# Designing a minibinder for a DUF7147 domain-containing protein

Target sequence: MIQRFIELGEGYSDLYELLEIAKTNQERIAHMLQFETIKNDKKVCSLVVILKPTTTGDFQPLYICREGIPVFENKKSKRVILFEETAEQLGKKVATFTVKPSTTFPEKELFFNHLIGILRMNNFIPPMK

Starting binder sequence: SRREALRRFLRLLLRAVREALRRLGLDGYSEEEVEEAAAYFFNYFFSLEELAEAVGISVEEARRRVDRAARTFGPVLDRIRQEVYKFVFAQ

The predicted pose of the binder on its target:
Amino acid sequence: MIQRFIELGEGYSDLYELLEIAKTNQERIAHMLQFETIKNDKKVCSLVVILKPTTTGDFQPLYICREGIPVFENKKSKRVILFEETAEQLGKKVATFTVKPSTTFPEKELFFNHLIGILRMNNFIPPMK
Amino acid sequence: SRREALRRFLRLLLRAVREALRRLGLDGYSEEEVEEAAAYFFNYFFSLEELAEAVGISVEEARRRVDRAARTFGPVLDRIRQEVYKFVFAQ
């Protein structure tokens, strides 16, 4: 259920797995969102589903599509449209956060902590205890 | 180095808190209280152990600073957080 984060714009496409997680867990969806960043001088995004934990003290369920989906100025990719349509069907508004490229961080863990900080400061997941 | 990156981020948060207080018209806080607010927001990104490393204090003292900031700024923390977020992500 709980998935560790990956670098934005890295990896193979797993959008359909992300959508299946959302559809299978409809009643537990807390948030759906995307992170936009720059990779190799091109704007890309990664799609995110956040679920409510099943019990107190559980790890925070957070799923990030590893694929870097191209972001165009004059159109949306079909994968973003599909994600947004799925969110609409589930009654969720898709938030978007722009983040600095992972290459601007000396370590991948610092990049990950930056993403978590964004989510915490916007109340998408709870603060550290 | 990792420690250097943590220190740099903490200094960014210090600037963010100072600017947030200025923009909100919230004066009357000591420099120590401002530093504790920066530690409080640092803990949104990093653990208390990482805060302790960045400052050069014990984990117990890092905890106390974060807890004091929560009490000192409690009623206005949400307003400060919003301004800190804007500052940090404008950089």

All structures and binding effects here are computed predictions, not measurements.

## The binder's first two helices and the adjoining loop

Problem: Suppose the binder takes glutamate in place of Arg2 and tyrosine in place of Phe41. Would that be an upgrade for binding?

Solution: No, a predicted downgrade. Arg2 forms a salt bridge with target Glu107, whereas Glu2 shares that residue's negative charge and rests against target Leu110 instead. Tyr41 meets target Met121 more fully than Phe41 does, so the lost charge pair is the likelier cause. The starting design remains the template, the best design so far.

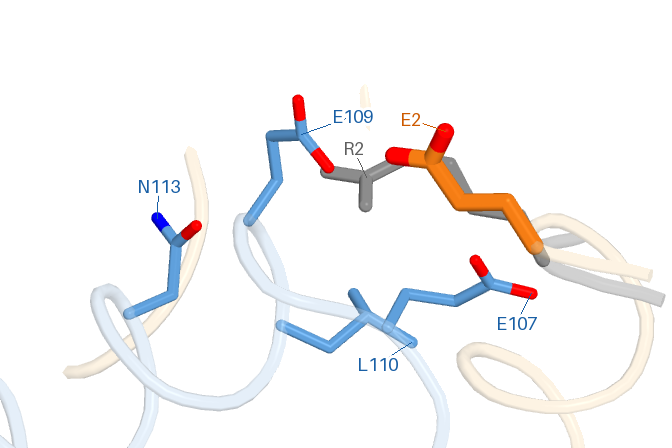
Glutamate in place of Arg2 near target Glu107 and Leu110, with the old side chain gray, the new one orange and target residues blue. The close-ups each come from a single predicted structure, whose polar contacts are dashed; the text counts only contacts that most of the models share.

Problem: How would leucine in place of Phe41 and arginine in place of Phe46 change the interaction with the target?

Solution: It is predicted to weaken greatly, and no reliable pose emerges. The template's Phe46 lies against target Leu110 and Asn113, while Phe41 only grazes target Met121. A charged side chain may suit the greasy leucine surface poorly, though either replacement could contribute.

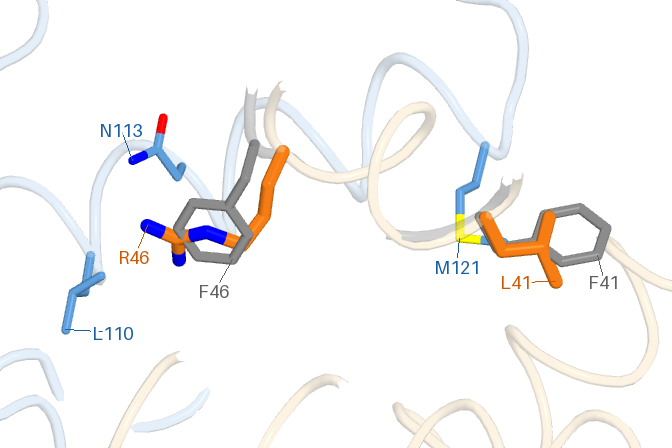
Leucine in place of Phe41 and arginine in place of Phe46, laid onto the template's pose, with target Leu110, Asn113 and Met121.

Problem: Might you tell me whether threonine in place of Phe46 and glutamine in place of Ala90 make this a weaker binder?

Solution: Not weaker; predicted to be stronger, in fact. Thr46 only brushes target Asn113 and Met128, and Gln90 just reaches target Lys100. Helix 1, however, gains contacts: Arg2 hydrogen-bonds to target Asn113, and Ala5 and Leu6 meet target Glu109 and Leu110, respectively. The smaller threonine may make room for this. The candidate becomes the template.

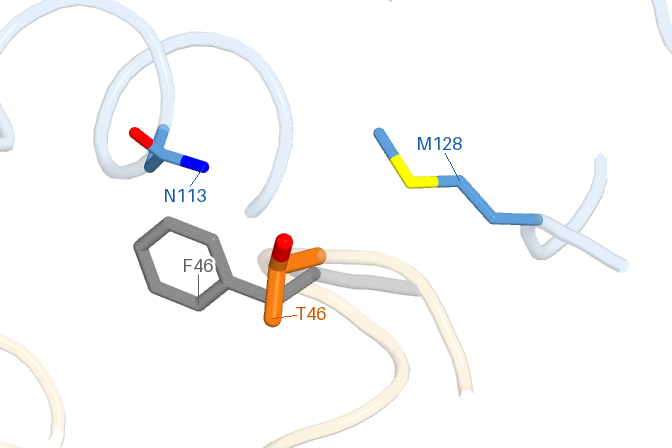
Threonine in place of Phe46, the old binder laid onto the new pose, with target Asn113 and Met128.

Problem: Is binding better with lysine in place of Asn43 and glutamate in place of Tyr44, or not?

Solution: Not. It is predicted to be far worse, without a trustworthy pose. Asn43 is marginal to the interface, but Tyr44 covers target Arg120 and Met121 and makes a backbone hydrogen bond to that arginine. Glutamate might seem a natural partner for arginine, yet it probably cannot replace the ring's broad contact.

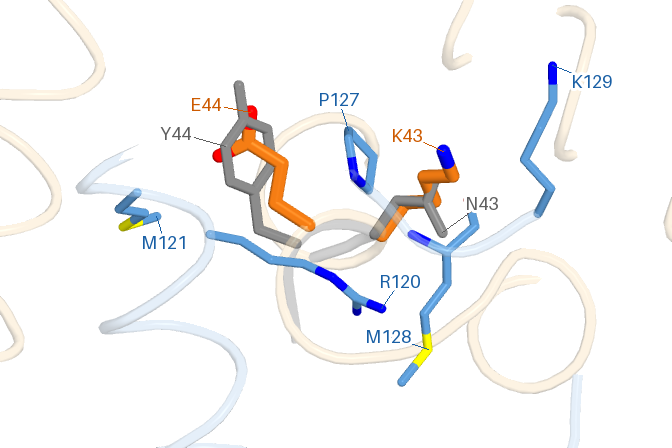
Lysine in place of Asn43 and glutamate in place of Tyr44, laid onto the template's pose, with target Arg120, Met121 and Met128.

## Helix 5 and the surface around target Met121

Problem: Suppose someone puts glutamate in place of Ser47 and valine in place of Tyr85. Would that be an upgrade?

Solution: No, a downgrade in predicted binding. Tyr85 spans target Ile118 and Met121, while the shorter valine reaches only the methionine. Binder Phe89 also loses target His114, and Arg8 loses target Glu107. Glu47 gains contact with target Met128 and Arg2 bonds to the backbone of target Glu109, apparently too little to compensate.

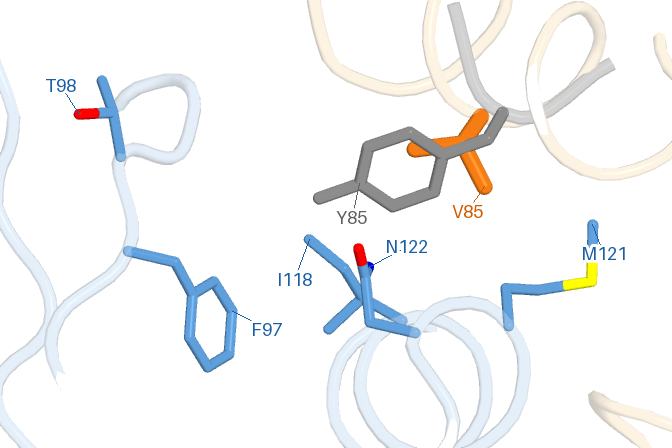
Valine in place of Tyr85, with target Ile118, Met121 and Asn122.

Problem: How would isoleucine in place of Val88 and methionine in place of Gln90 change the interaction?

Solution: They would weaken it, by prediction. Position 88 keeps its backbone hydrogen bond to target Lys100, while Met90 loses glutamine's faint touch on that lysine. A polar side chain may suit this edge better, but such small differences do not really explain the result.

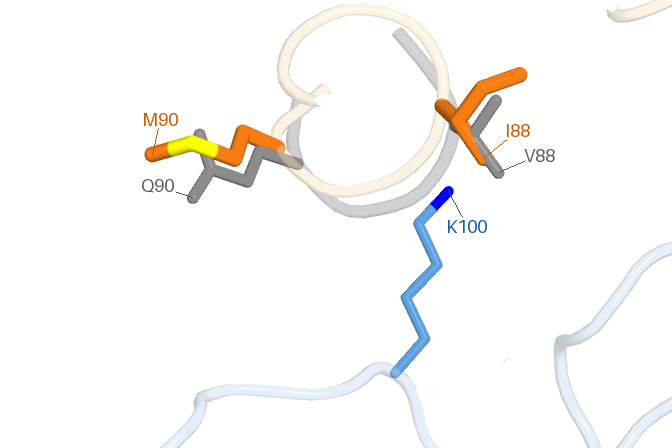
Isoleucine in place of Val88 and methionine in place of Gln90, with target Lys100.

Problem: Do proline in place of Ser47 and tyrosine in place of Arg81 make the binder weaker?

Solution: Yes, a much weaker predicted binder, with no dependable pose. Arg81 lies along target Met121 and hydrogen-bonds to its backbone, a job that tyrosine's stiff ring may be unable to do. Ser47 hardly meets the target, but proline could also distort its loop.

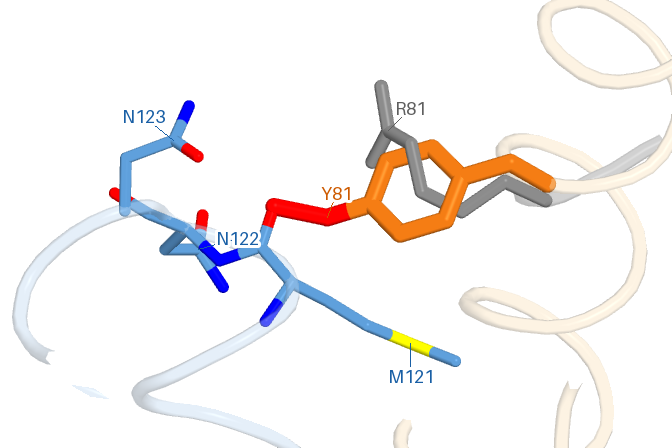
Tyrosine in place of Arg81, with target Met121, Asn122 and Asn123.

Problem: Is binding better with asparagine in place of Glu50 and methionine in place of Phe89, or not?

Solution: Not. The prediction is worse. Met89 touches target His114 and Ile118 just as Phe89 does, and position 50 stays peripheral. The clearer differences are in helix 1: Arg2 trades its hydrogen bond to target Asn113 for a salt bridge with target Glu109, and Ala5 loses target Glu107 and Glu109. Which replacement drives this is unclear.

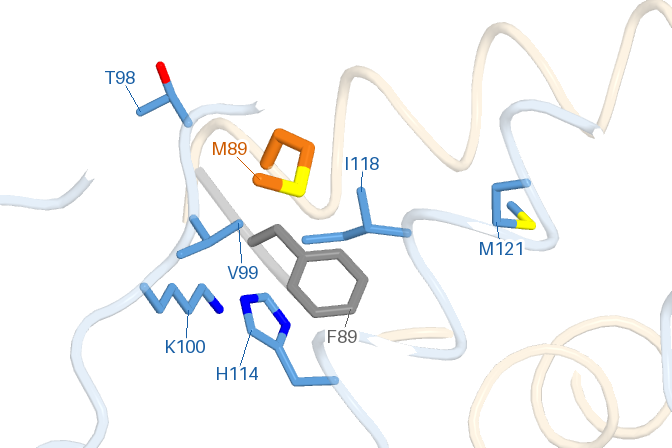
Methionine in place of Phe89, with target Thr98, His114 and Ile118.

## The face of the target helix and its flanks

Problem: Suppose the binder has asparagine in place of Ser1 and glutamine in place of Phe45. Is that an upgrade?

Solution: No, a large predicted downgrade, and the pose becomes uncertain. Ser1 only skims target Glu109, but Phe45 sits across target His114, Gly117 and Met121. Glycine has no side chain, leaving a space that a flat ring can fill and polar, flexible glutamine probably cannot.

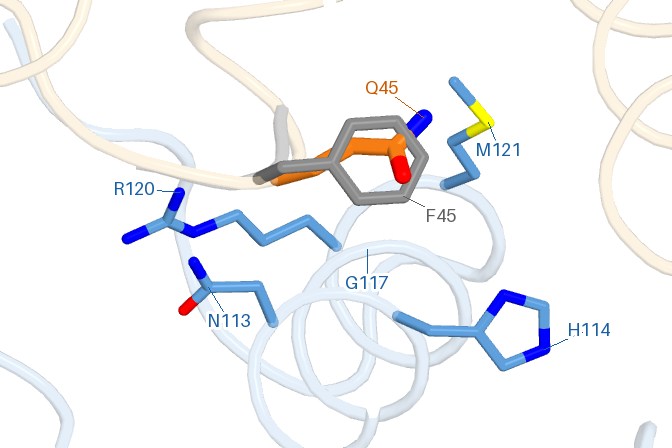
Glutamine in place of Phe45, with target His114, Gly117 and Met121.

Problem: How would phenylalanine in place of Thr46 and histidine in place of Glu50 change the interaction?

Solution: They are predicted to strengthen it. The pose shifts, and Phe46 again covers target Leu110 and Asn113. Arg2 leaves that asparagine for target Glu107, and Ala5 loses its glutamate contacts. His50 lightly touches target Glu109 and Asn113, and removing a negative charge there may help. Threonine and phenylalanine have each appeared in an improved pair, so neither is proven superior. This candidate is the new template.

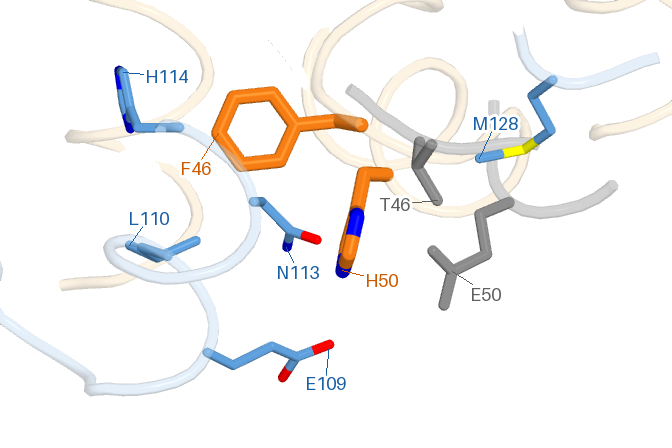
Phenylalanine in place of Thr46 and histidine in place of Glu50, with target Glu109, Leu110 and Asn113.

Problem: I wonder whether tyrosine in place of Arg63 and tyrosine in place of Arg81 make this a weaker binder.

Solution: Yes, far weaker in the prediction, with no credible pose. Arg63 rests near target Lys129, so replacing it removes a pairing of like charges, but no benefit shows. Both candidates with Tyr81 fare badly, which suggests that Arg81's hold on target Met121 matters.

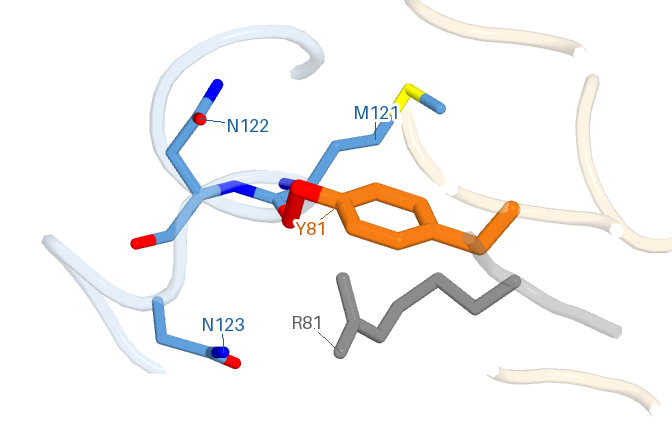
Tyrosine in place of Arg81, shown with target Met121, Asn122 and Asn123.

Problem: Is binding better with histidine in place of Phe45 and lysine in place of Phe46, or not?

Solution: Not. It is modelled as much worse. In a shifted pose, His45 gives up target His114 and meets Arg120, while Lys46 leaves target Leu110 and Asn113. Binder Arg2 and Phe41 lose their packing too, and new contacts around target Met128 and Lys129 do not make up for it. More polar side chains seem to suit this patch poorly in combination.

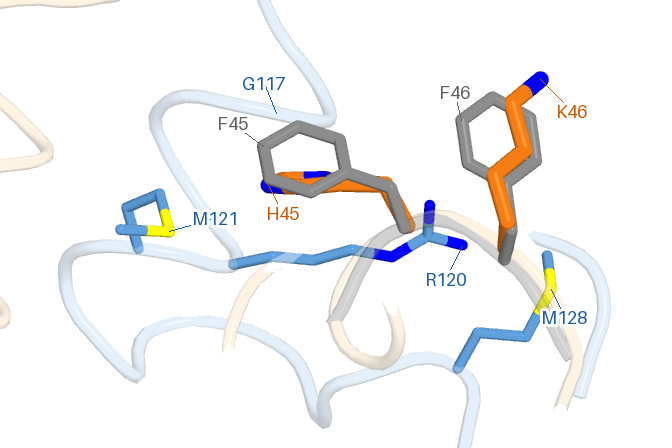
Histidine in place of Phe45 and lysine in place of Phe46, the old binder laid onto the new pose, with target Gly117, Arg120, Met121 and Met128.

Problem: Suppose someone uses methionine in place of Phe9 and lysine in place of Arg63. Would binding get an upgrade?

Solution: No, the expected result is a downgrade. Phe9 leans on target His114 and Arg63 on target Lys129, and neither new residue keeps a steady contact. Losing the ring against histidine is a plausible cost, though Arg63 may offer useful packing despite its charge.

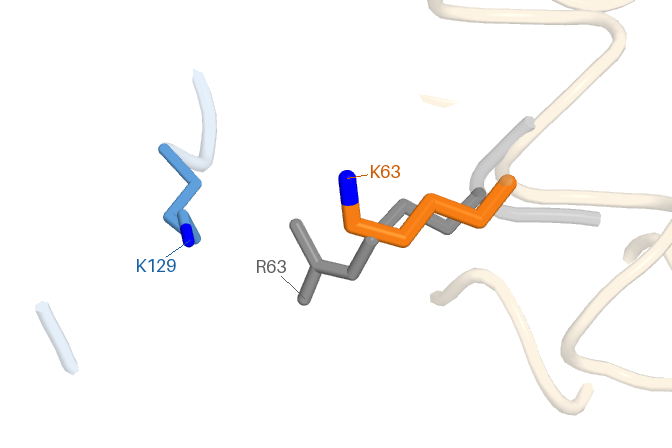
Lysine in place of Arg63, with target Lys129.

Problem: How would valine in place of Phe41 and glutamate in place of Tyr44 change the interaction?

Solution: They would sharply weaken it in the model. Val41 still touches target Met121. Glu44 keeps the backbone hydrogen bond and contact with target Arg120, but loses target Met121 and Pro127. Arg81's hydrogen bond moves to target Arg120, and Tyr85 loses packing on target Asn122. The bond at position 44 seems insufficient without the ring's nonpolar contacts.

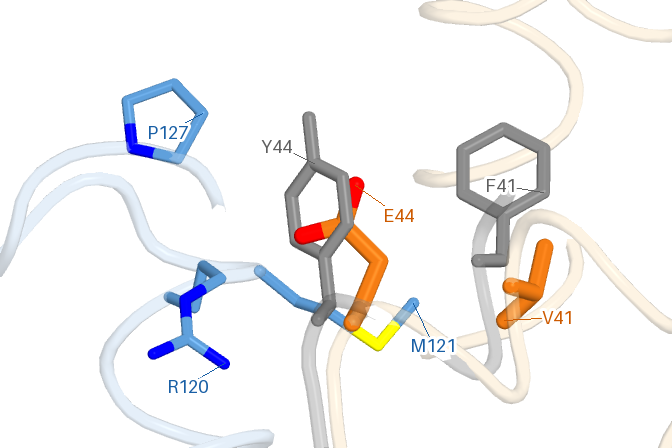
Valine in place of Phe41 and glutamate in place of Tyr44, with target Arg120, Met121 and Pro127.

Problem: Could you tell me whether aspartate in place of Tyr44 and leucine in place of Tyr85 weaken the binder?

Solution: Yes, it is predicted to be far weaker, and no convincing pose forms. Both tyrosines contact target Met121, and Tyr85 also covers target Ile118 and hydrogen-bonds to Asn122. Leucine's side chain cannot make that bond, and aspartate probably shares glutamate's shortcomings at position 44.

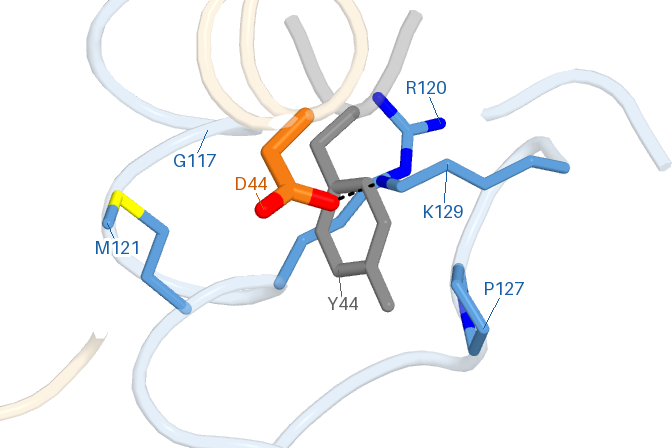
Aspartate in place of Tyr44, with target Arg120, Met121 and Pro127.

## Helix 2, helix 5 and the neighboring target strand

Problem: Is binding better with arginine in place of Glu35 and glutamine in place of Phe89, or not?

Solution: Better, yes, as predicted. Phe89 touches target Ile118, whereas Gln89 hydrogen-bonds to the backbone of target Thr98, in a strand. Glutamine's amide is well suited to such backbone groups. Position 35 makes no steady contact either way, although its charge reversal could still contribute. Both replacements enter the template.

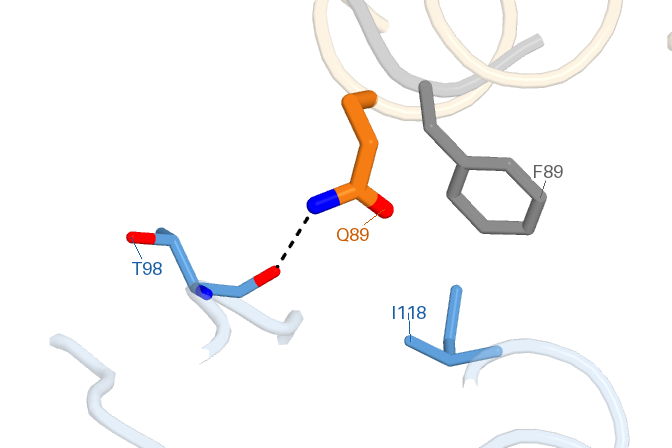
Glutamine in place of Phe89, with target Thr98 and Ile118.

Problem: Suppose the binder carries leucine in place of Phe45 and glutamine in place of Arg63. Would that be an upgrade?

Solution: No, a steep predicted downgrade. Leu45 keeps target Gly117 and Met121 but misses His114 and Ile118. Binder Phe9 moves from target His114 to Phe105, and Phe41 and Val84 lose target Met121. Since Arg63 has only a slight contact to lose, position 45 probably needs phenylalanine's breadth as well as its hydrophobicity.

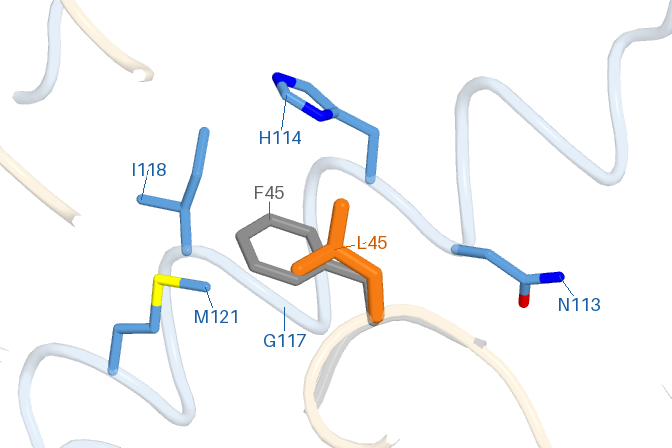
Leucine in place of Phe45, with target His114, Gly117, Ile118 and Met121.

Problem: How would tryptophan in place of Tyr44 and leucine in place of Val84 change the interaction?

Solution: They are expected to weaken it. Both larger residues keep their predecessors' contacts, but elsewhere Phe9 loses target His114, Phe41 loses target Met121, and Gln89 loses its bond to target Thr98. Added bulk around the methionine may ease the surfaces apart.

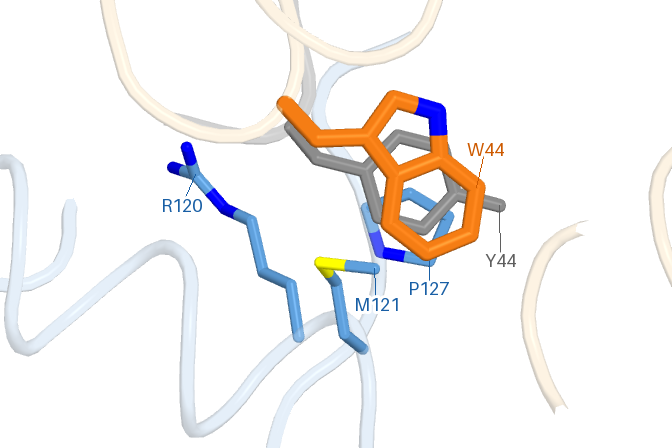
Tryptophan in place of Tyr44, with target Arg120, Met121 and Pro127.

Problem: Might glutamate in place of Ala39 and phenylalanine in place of Gln89 make this a weaker binder?

Solution: Yes, a weaker predicted binder. Phe89 lies against target His114 and Ile118 but gives up the hydrogen bond to target Thr98. Position 39 has no steady contact before or after. This supports a preference for glutamine at 89, though an indirect effect of Glu39 remains possible.

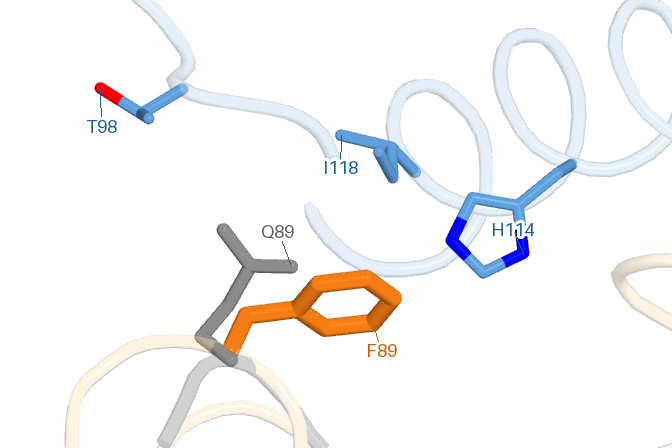
Phenylalanine in place of Gln89, with target Thr98, His114 and Ile118.

## What the target wants from a binder

The best design has arginine in place of Glu35, histidine in place of Glu50, glutamine in place of Phe89 and glutamine in place of Ala90. Its interface is confidently modelled, and its predicted binding is far better than the starting design's.

Final binder sequence: SRREALRRFLRLLLRAVREALRRLGLDGYSEEEVREAAAYFFNYFFSLEHLAEAVGISVEEARRRVDRAARTFGPVLDRIRQEVYKFVQQQ

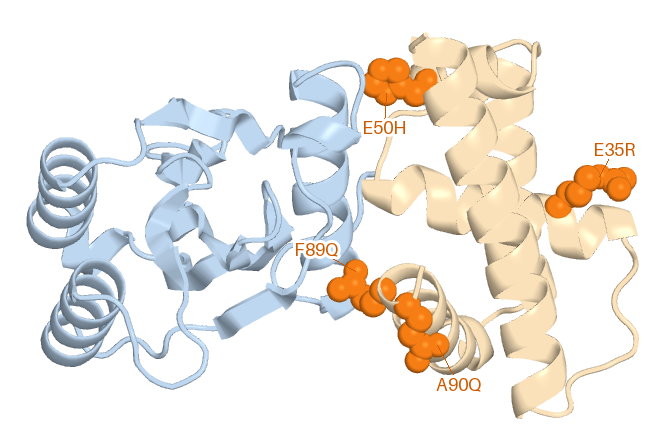
The whole final complex, with the target pale blue, the binder pale orange and side chains that differ from the start as orange spheres.

The predictions favor an aromatic core around target Met121: binder Phe45 over target Gly117, Tyr44 against target Arg120 and Pro127, and Tyr85 against target Ile118 and Asn122. Binder Phe41 and Val84 add nonpolar contact with the methionine, and Arg81 bonds to its backbone. Farther along, they favor Phe9 against target His114, an uncharged residue at 46 (phenylalanine in the best design), and Arg2 near target Glu107. At the rim, they favor Gln89, which can reach the backbone of target Thr98.

Because replacements come in pairs, individual preferences remain inferences. The predictions argue against acidic residues at binder positions 2 and 44, positive charge at 46, smaller or more polar residues at 45, aliphatic residues at 85, tyrosine at 81, and extra bulk at 44 and 84 together.